Scientist: The starting design is an 87-residue minibinder against the [ribosomal protein bS18]-alanine N-acetyltransferase from Lachnospiraceae.

Target: MIIRGMKESDLMPLYALEEKCFCPSDRWSMADIRKAYDLEHFFVLVAEQEKKICGYCIVYAVMDSADIGKIAVAPEARGQGIAGELLEKLWEVCAERGIKDVILEVRASNDAARCLYTKYGFETISLRKDYYKEPLEHGLTMQKKLP

Starting design: GKFNFNYKGFDPEFRETMRLAFHLALKVGVKNDEILVIGYEGSEEEYVRVKFIKNGKEYEHIINVDEEVADISEEFKKFREFLKSLQ

Predicted complex (target, then binder):
Amino acid sequence: MIIRGMKESDLMPLYALEEKCFCPSDRWSMADIRKAYDLEHFFVLVAEQEKKICGYCIVYAVMDSADIGKIAVAPEARGQGIAGELLEKLWEVCAERGIKDVILEVRASNDAARCLYTKYGFETISLRKDYYKEPLEHGLTMQKKLP
Amino acid sequence: GKFNFNYKGFDPEFRETMRLAFHLALKVGVKNDEILVIGYEGSEEEYVRVKFIKNGKEYEHIINVDEEVADISEEFKKFREFLKSLQ
């Protein structure tokens, strides 16, 4: 398995995973993902296994702060630690860029994601009432501080 | 809190700027209930408007996210200076 930066040719496979992983109300559009590829303050990490994209992470970073906009693993590839490998690669990129702080937001009901984030050193720092729509749900803002 | 914004339907850079602005405000001690707006008021998606009440007084700052005319790193430097002025 390889964790690497996104290539332009990854756009279609990556959007296919987005469709598999998220309900319509939570999806980034293909145009959104294209912008994350094109813009300097976004970067996209891709997990590739046997020449097939099995996960990705879309990150927005300005100065010493970053926000994980999206992180996903293909359903058929779950339970193999791929999300953790994406996060560990993210820490390397953050160190290279001088990023000291990473945040994300997650549905309060998403126990699997919250457990993963806690394992990797994120802590809940705020509750955002009714942040998610369809279904309506609170969001949690979680933060990891980096050395 | 008092902020009202719809994250869906916005350009991803604009949306993620709103999220980082919210986080930065929290880091300098702005409380969730002191934030009136993080987002925009109107039809333009080039300006993130941040409004707070602190000690009974309203404050406002604008982050320009128009990639053709703005450097987002400089915009965040200005925003951080504005946040310092609240302390």
């Amino acid at each position: 398995m390889i964790i690497r930066g996104m290539k332009e040719s990854d756009l279609m496979p990556l959007y296919a995973l987005e469709e598999k992983c998220f309900c319509p109300s939570d999806r980034w559009s293909m145009a959104d993902i294209r912008k994350a590829y094109d813009l300097e303050h976004f970067f996209v990490l891709v997990a590739e296994q046997e020449k097939k994209i099995c996960g990705y992470c879309i990150v927005y970073a300005v100065m010493d702060s970053a926000d994980i906009g999206k992180i996903a693993v293909a359903p058929e590839a779950r339970g193999q630690g791929i999300a953790g490998e994406l996060l560990e690669k993210l820490w390397e990129v953050c160190a290279e860029r001088g990023i000291k702080d990473v945040i994300l937001e997650v549905r309060a009901s998403n126990d699997a994601a919250r457990c993963l984030y806690t394992k990797y050193g994120f802590e809940t720092i705020s509750l955002r009432k009714d942040y998610y729509k369809e279904p309506l749900e609170h969001g949690l803002t979680m933060q990891k501080k980096l050395p | 809190g008092k902020f009202n914004f719809n994250y869906k339907g916005f350009d991803p850079e604009f949306r993620e700027t709103m999220r980082l602005a919210f986080h930065l405000a929290l880091k300098v001690g702005v409380k969730n209930d002191e934030i009136l707006v993080i987002g925009y008021e109107g039809s333009e998606e080039e300006y993130v408007r941040v409004k707070f009440i602190k000690n009974g007084k309203e404050y406002e700052h604008i982050i320009n996210v128009d990639e053709e005319v703005a450097d987002i790193s400089e915009e965040f430097k200005k925003f951080r200076e504005f946040l310092k002025s609240l302390q």

How does it sit?

Colleague: Every structure and outcome here is a computed prediction, not an assay result. The binder's first helix supplies most of the interface. Its Pro12 rests against target Trp28 and Phe42, its Leu20 lies among target Tyr60, Val62 and Ile103, and its Arg19 and Lys27 pair with target carboxylates. The second helix covers target Val62 and Met63, while an aromatic loop meets target Arg128 and Tyr131. Each step is compared with the template, the best design so far.

Scientist: Binder Leu26 grazes target Ser126, and binder Ile72 lies against target His41 and Val62. Does Leu26Phe with Ile72Thr weaken the interaction?

Colleague: Yes, the predicted interaction weakens greatly, and no reliable pose emerges. Threonine may give up hydrophobic contact, or phenylalanine may crowd its neighbours; the two effects can't be separated.

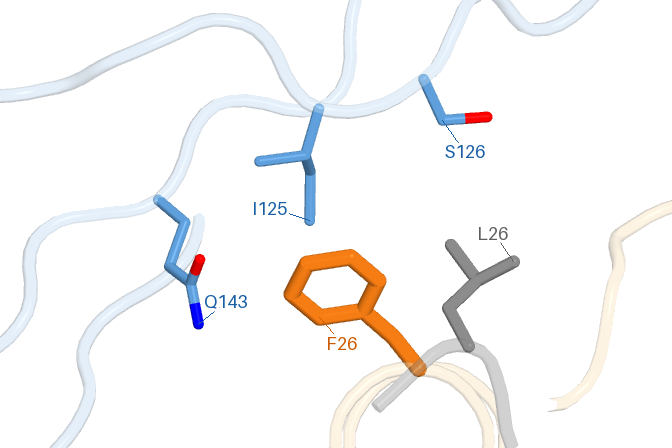
Leu26Phe is laid onto the template's pose, with the old side chain gray, the new one orange, and target Ile125, Ser126 and Gln143 blue. Only one of the repeated predictions is pictured each time, with dashes for its possible hydrogen bonds; the text goes by what most predictions agree on, which may be fewer bonds.

Scientist: Binder Phe22 leans on target Arg128. Would you expect Phe22Asp to loosen the hold?

Colleague: Yes, the modelled hold loosens sharply. The binder can't be placed with confidence. Aspartate could pair with arginine, but in this template that apparently doesn't replace the ring's packing.

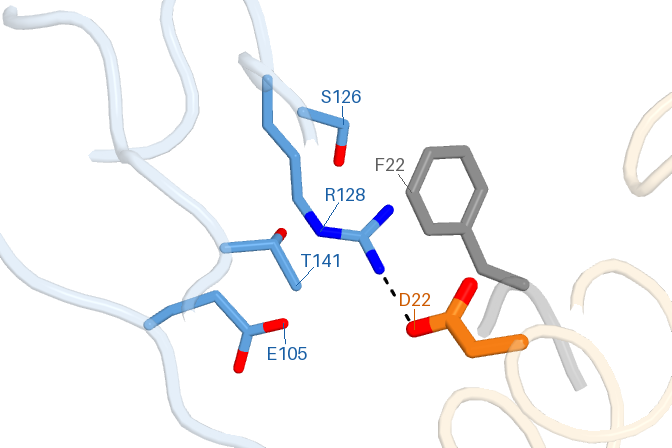
Phe22Asp is shown near target Glu105, Ser126 and Arg128.

Scientist: If we swap in Phe22Tyr, keeping a ring beside target Arg128, does the binder hold on any differently?

Colleague: Yes, it is predicted to lose much of its hold. Its placement is uncertain, so contacts can't explain why one hydroxyl costs so much.

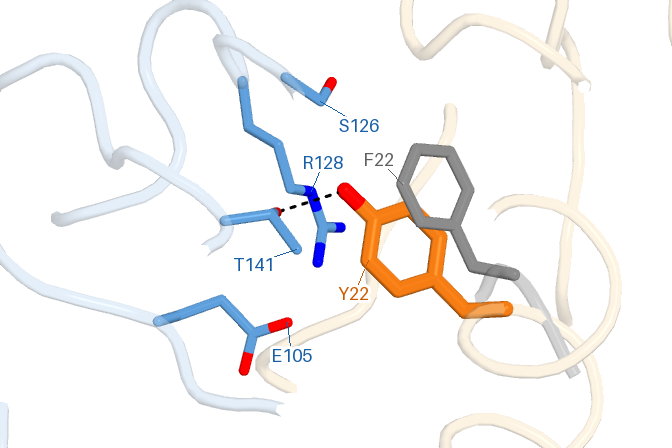
Phe22Tyr is shown near target Glu105, Ser126 and Arg128.

Scientist: If we replace that same ring through Phe22Lys, do we lose affinity?

Colleague: Yes, predicted affinity falls steeply, with no dependable pose. Lysine may repel target Arg128, though three such different losses suggest this template relies on phenylalanine's particular fit.

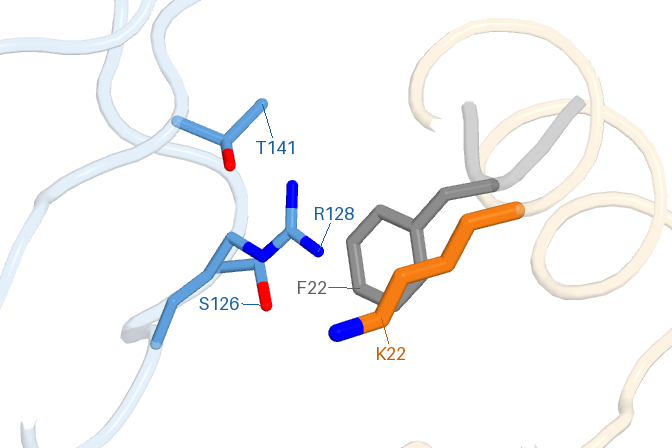
Phe22Lys is laid onto the template's pose beside target Ser126, Arg128 and Thr141.

Scientist: Binder Arg15 rests on target Trp28. How would you characterise the impact of Arg15Pro on the bound state?

Colleague: The modelled bound state is destabilised. Proline makes no lasting contact, the binder shifts, and its Asp11 loses a salt bridge to target Lys35. Lacking a backbone amide hydrogen, proline may also disturb the helix.

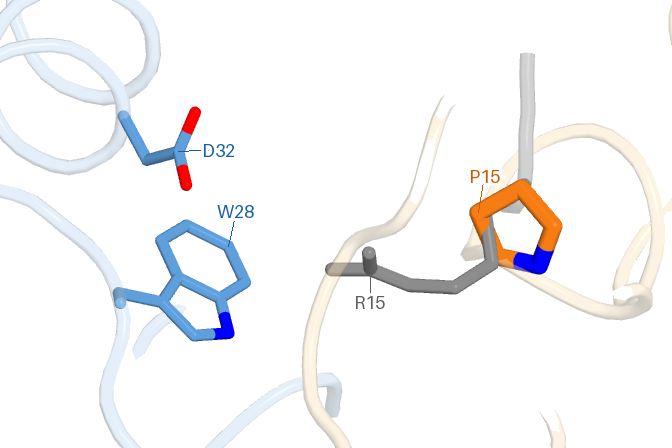
Arg15Pro is shown with target Trp28 and Asp32.

Scientist: Binder Leu20 nestles among target Tyr60, Val62, Ser65, Ala66, Asp67 and Ile103. Does Leu20Met weaken the interaction?

Colleague: No, the predicted interaction is essentially unaffected. Methionine keeps those neighbours except Asp67 and Ile103, so a similarly sized hydrophobic chain seems adequate. The template retains leucine.

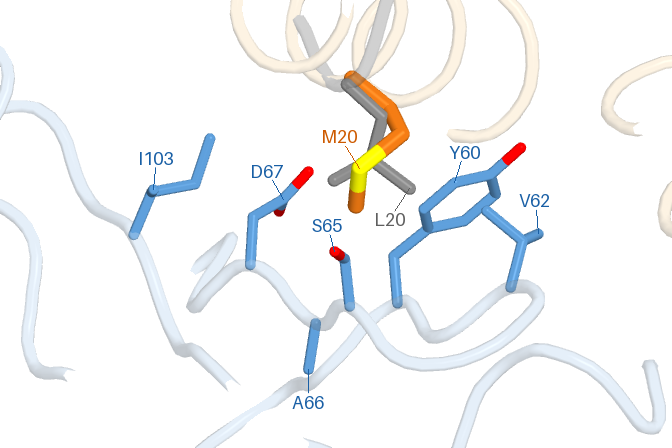
Leu20Met is shown among target Tyr60, Val62, Ser65 and Ile103.

Scientist: Binder Phe76 covers target Val62. Would you expect Phe76Gln to loosen the hold?

Colleague: Yes, it is expected to loosen greatly. No trustworthy pose remains, plausibly because a polar amide is poor cover for valine's hydrocarbon surface.

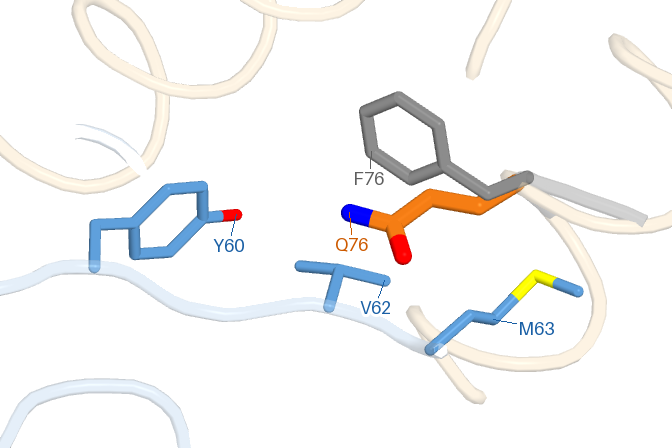
Phe76Gln is laid onto the template's pose near target Tyr60, Val62 and Met63.

Scientist: If we swap in Arg15Met, replacing the arginine on target Trp28, does the binder hold on any differently?

Colleague: Yes, its predicted hold is far poorer. There is no clear pose to interpret, though this position may prefer a polar side chain.

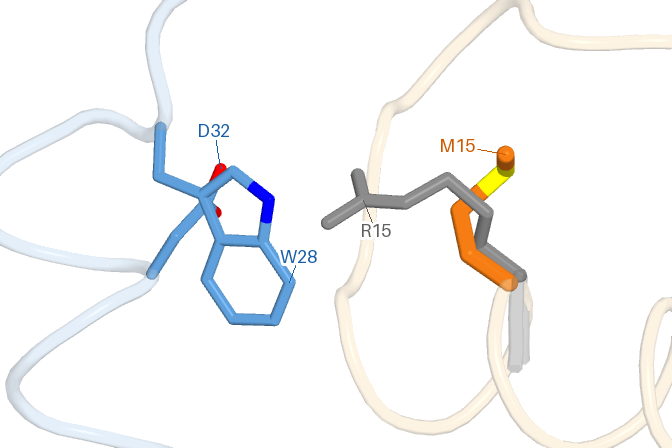
Arg15Met is laid onto the template's pose beside target Trp28 and Asp32.

Scientist: Asn32, in a binder loop, just brushes target Ser126 and Leu127. If we make Asn32Asp, do we lose affinity?

Colleague: No, we gain predicted affinity, and the edit enters the template. Aspartate touches the same residues just as lightly, so local contacts don't explain the gain. Longer-range attraction to target Arg128 is one possibility.

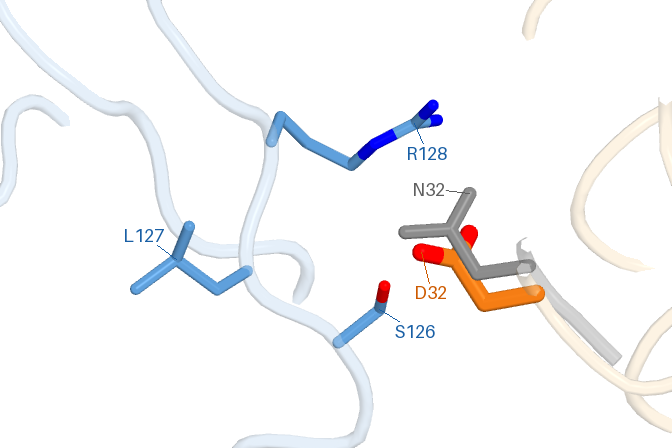
Asn32Asp is shown with target Ser126, Leu127 and Arg128.

Scientist: In this template, binder Arg80 lies along target Met63. What does Arg80Lys do to the bound state?

Colleague: The computed bound state is unaltered. Lysine also meets Met63, probably because its aliphatic stem serves equally well. Arginine stays.

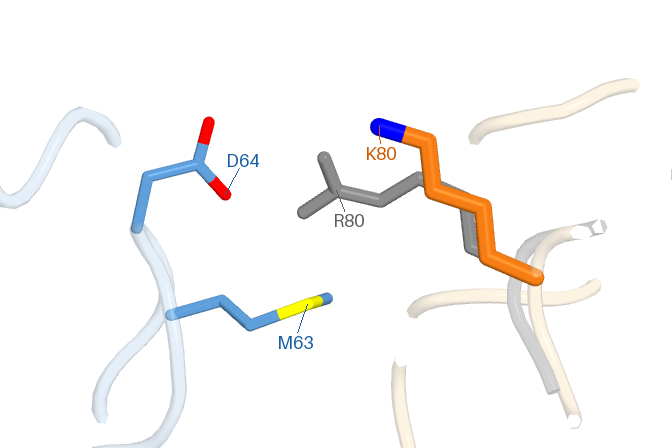
Arg80Lys is shown beside target Met63 and Asp64.

Scientist: Binder Lys8 touches target Ser25 and hydrogen-bonds to target Pro24's backbone. Binder Glu16 meets target Phe42, Tyr60 and the similarly charged Asp67. Does Lys8Glu with Glu16Phe weaken the interaction?

Colleague: No, the predicted interaction is about the same, and neither edit is kept. Phenylalanine adds target Trp28 and Gly69, while the new glutamate only skims target Ser25 and Lys133. A gain in the helix may offset a loss in the loop.

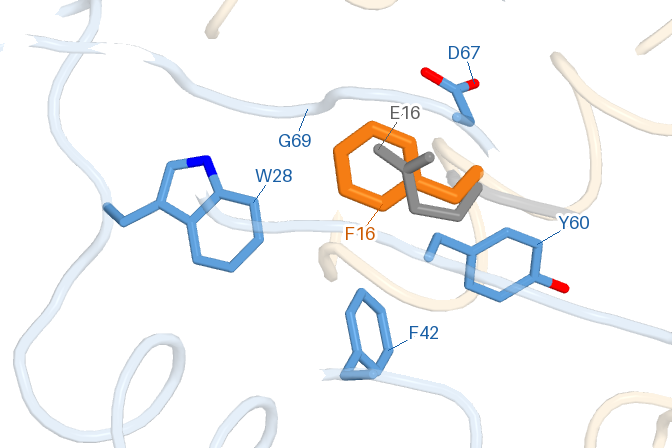
Glu16Phe is shown among target Trp28, Phe42, Tyr60 and Asp67.

Scientist: Binder Pro12 fits against target Trp28, Asp32, Lys35 and Phe42. Would you expect Pro12Tyr to loosen the hold?

Colleague: Yes, the modelled hold loosens. Of those partners, tyrosine retains only Trp28. Compact proline probably suits this spot at the helix's start better than a bulky ring.

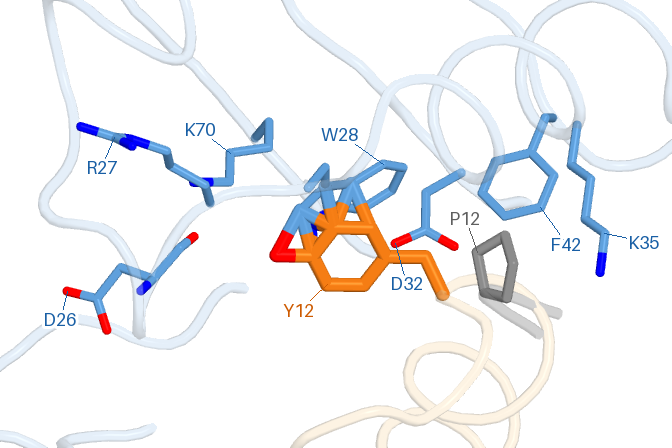
Pro12Tyr is shown with target Trp28, Asp32, Lys35 and Phe42.

Scientist: Binder Glu16 still faces target Phe42, Tyr60 and Asp67, and binder His23 touches target Ile103 and Gln143. If we swap in Glu16Met and His23Phe, does the hold change?

Colleague: Yes, the binder is predicted to hold on better, and both edits join the template. Methionine also reaches target Trp28 and Gly69, while phenylalanine adds target Asp101 and Ile125. Broader hydrophobic packing and less repulsion from Asp67 are likely reasons, but neither edit can take sole credit.

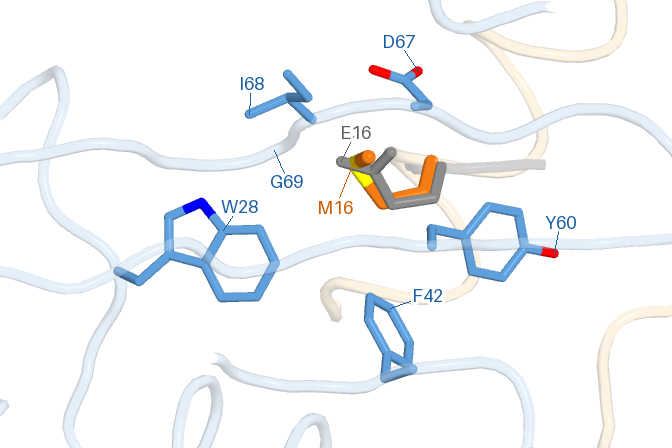
Glu16Met is shown among target Trp28, Phe42, Tyr60 and Asp67.

Scientist: Binder Arg15 now forms a salt bridge with target Asp32, and binder Lys77 hardly reaches target Met63. If we make Arg15Asn and Lys77Val, do we lose affinity?

Colleague: No, predicted affinity is kept, and the template stays as it is. Asparagine only grazes target Tyr131, as valine does target Met63. The salt bridge seems dispensable here, perhaps because binder Phe10 comes to rest on target Trp28.

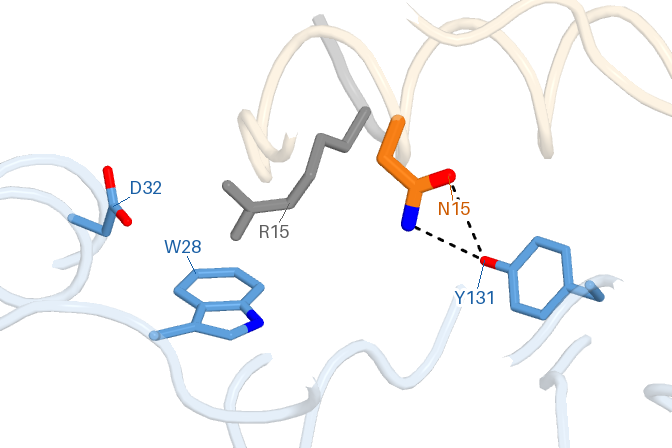
Arg15Asn is shown with target Trp28, Asp32 and Tyr131.

Scientist: Binder Phe22 lies against target Ser126 and Arg128, and binder Leu24 brushes target Ser65. How would you characterise the impact of Phe22Asp with Leu24Gln?

Colleague: The modelled bound state is stabilised, and both edits carry forward. Aspartate forms a salt bridge with target Arg128, glutamine hydrogen-bonds to target Ser65, and binder Lys8 now engages target Tyr131. Phe22Asp alone was very damaging in the starting design, so context matters. Gln24, the intervening edits, or both may anchor the helix enough for the charge pair to form.

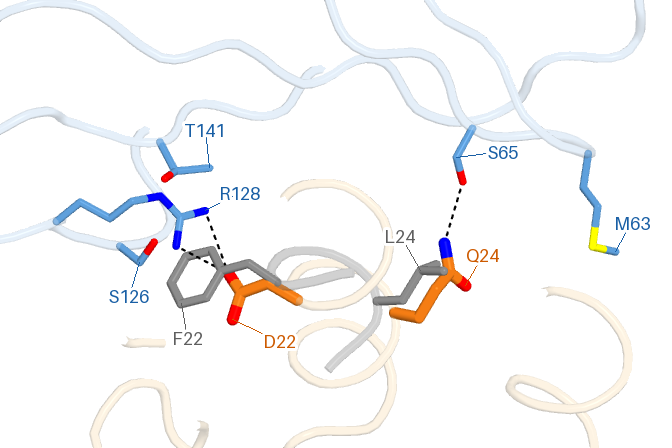
Phe22Asp and Leu24Gln are shown with target Ser65, Ser126 and Arg128.

Scientist: Binder Tyr7 presses against target Tyr131 and hydrogen-bonds to it, while binder Glu34 has no consistent target partner. Does Tyr7Phe with Glu34Asp weaken the interaction?

Colleague: Yes, the predicted interaction is far weaker. Phenylalanine keeps the packing without the hydrogen bond, the pose moves, and binder Lys8 lets go of target Tyr131. The missing hydroxyl is a plausible cause, although Asp34, also without steady contact, could alter its own loop.

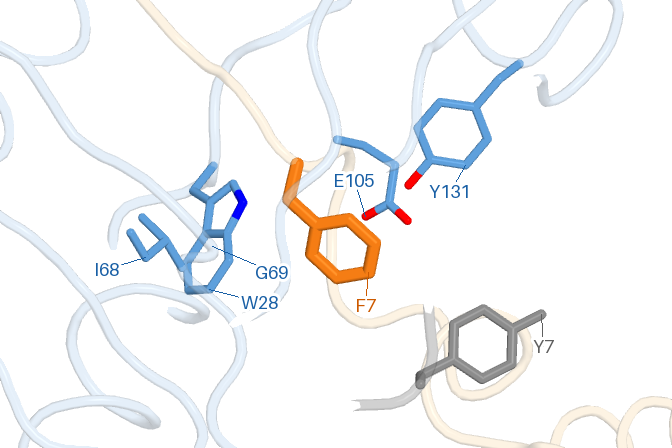
Tyr7Phe is shown near target Trp28, Glu105 and Tyr131, with the template laid onto the new pose.

Scientist: Binder Lys8 lies on target Tyr131 and hydrogen-bonds to its backbone. Binder Phe23 contacts target Ser65, Asp101, Ile103, Ile125 and Gln143. Would you expect Lys8Glu with Phe23His to loosen the hold?

Colleague: Yes, the computed hold loosens greatly. Glutamate finds no stable partner, and histidine hydrogen-bonds to target Asp101 but gives up Ser65 and Ile125. Lost loop anchoring and reduced packing may both contribute.

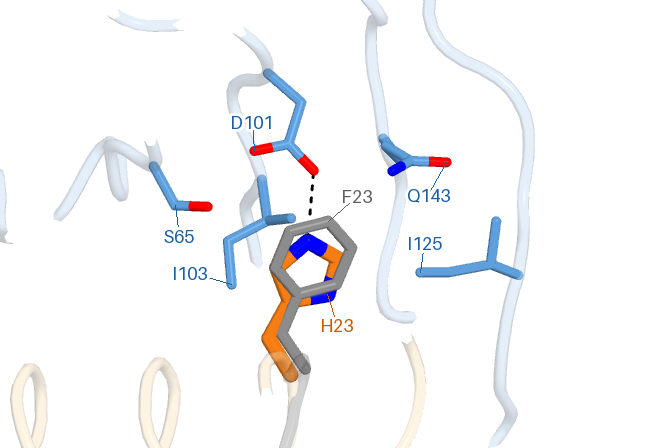
Phe23His is shown among target Ser65, Asp101, Ile103, Ile125 and Gln143.

Scientist: Which design is best overall?

Colleague: The one carrying Glu16Met, Phe22Asp, His23Phe, Leu24Gln and Asn32Asp. It is predicted to bind far better than the start, with a confidently modelled interface.

Final design: GKFNFNYKGFDPEFRMTMRLADFQALKVGVKDDEILVIGYEGSEEEYVRVKFIKNGKEYEHIINVDEEVADISEEFKKFREFLKSLQ

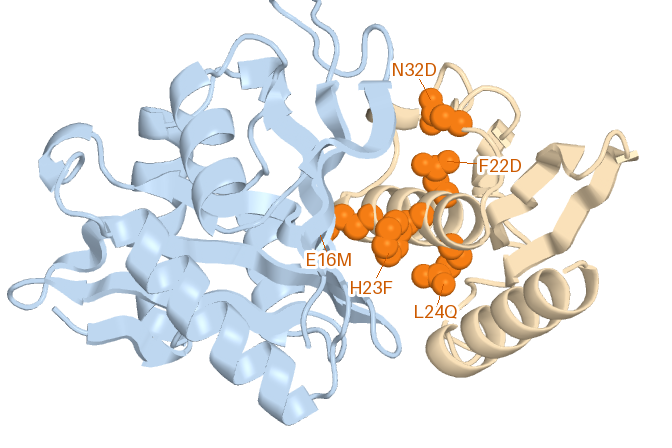
The final complex shows the target in pale blue and the binder in pale orange, with side chains that differ from the start as orange spheres.

Scientist: What does this target want from a binder?

Colleague: The predictions favor a first helix with a hydrophobic face. That means compact Pro12 on target Trp28, Met16 among target Trp28, Phe42 and Tyr60, leucine or methionine at position 20 by target Val62, and Phe23 on target Ile103 and Ile125. Hydrophobic Ile72 and Phe76 in the binder's second helix complete the cover over Val62.

Around that face, they favor matched polar groups: binder Arg19 with target Asp67, binder Lys27 with target Asp101, binder Gln24 with target Ser65, and binder Tyr7 and Lys8 with target Tyr131. Aspartate is preferred at binder position 32. Several of these preferences rest on paired edits or on contacts alone.

They disfavor a bulky ring at binder position 12, proline or methionine at 15, and a polar residue at 76. They also caution against replacing binder Phe22 in isolation: aspartate there, facing target Arg128, is favored only alongside Gln24 in the improved template.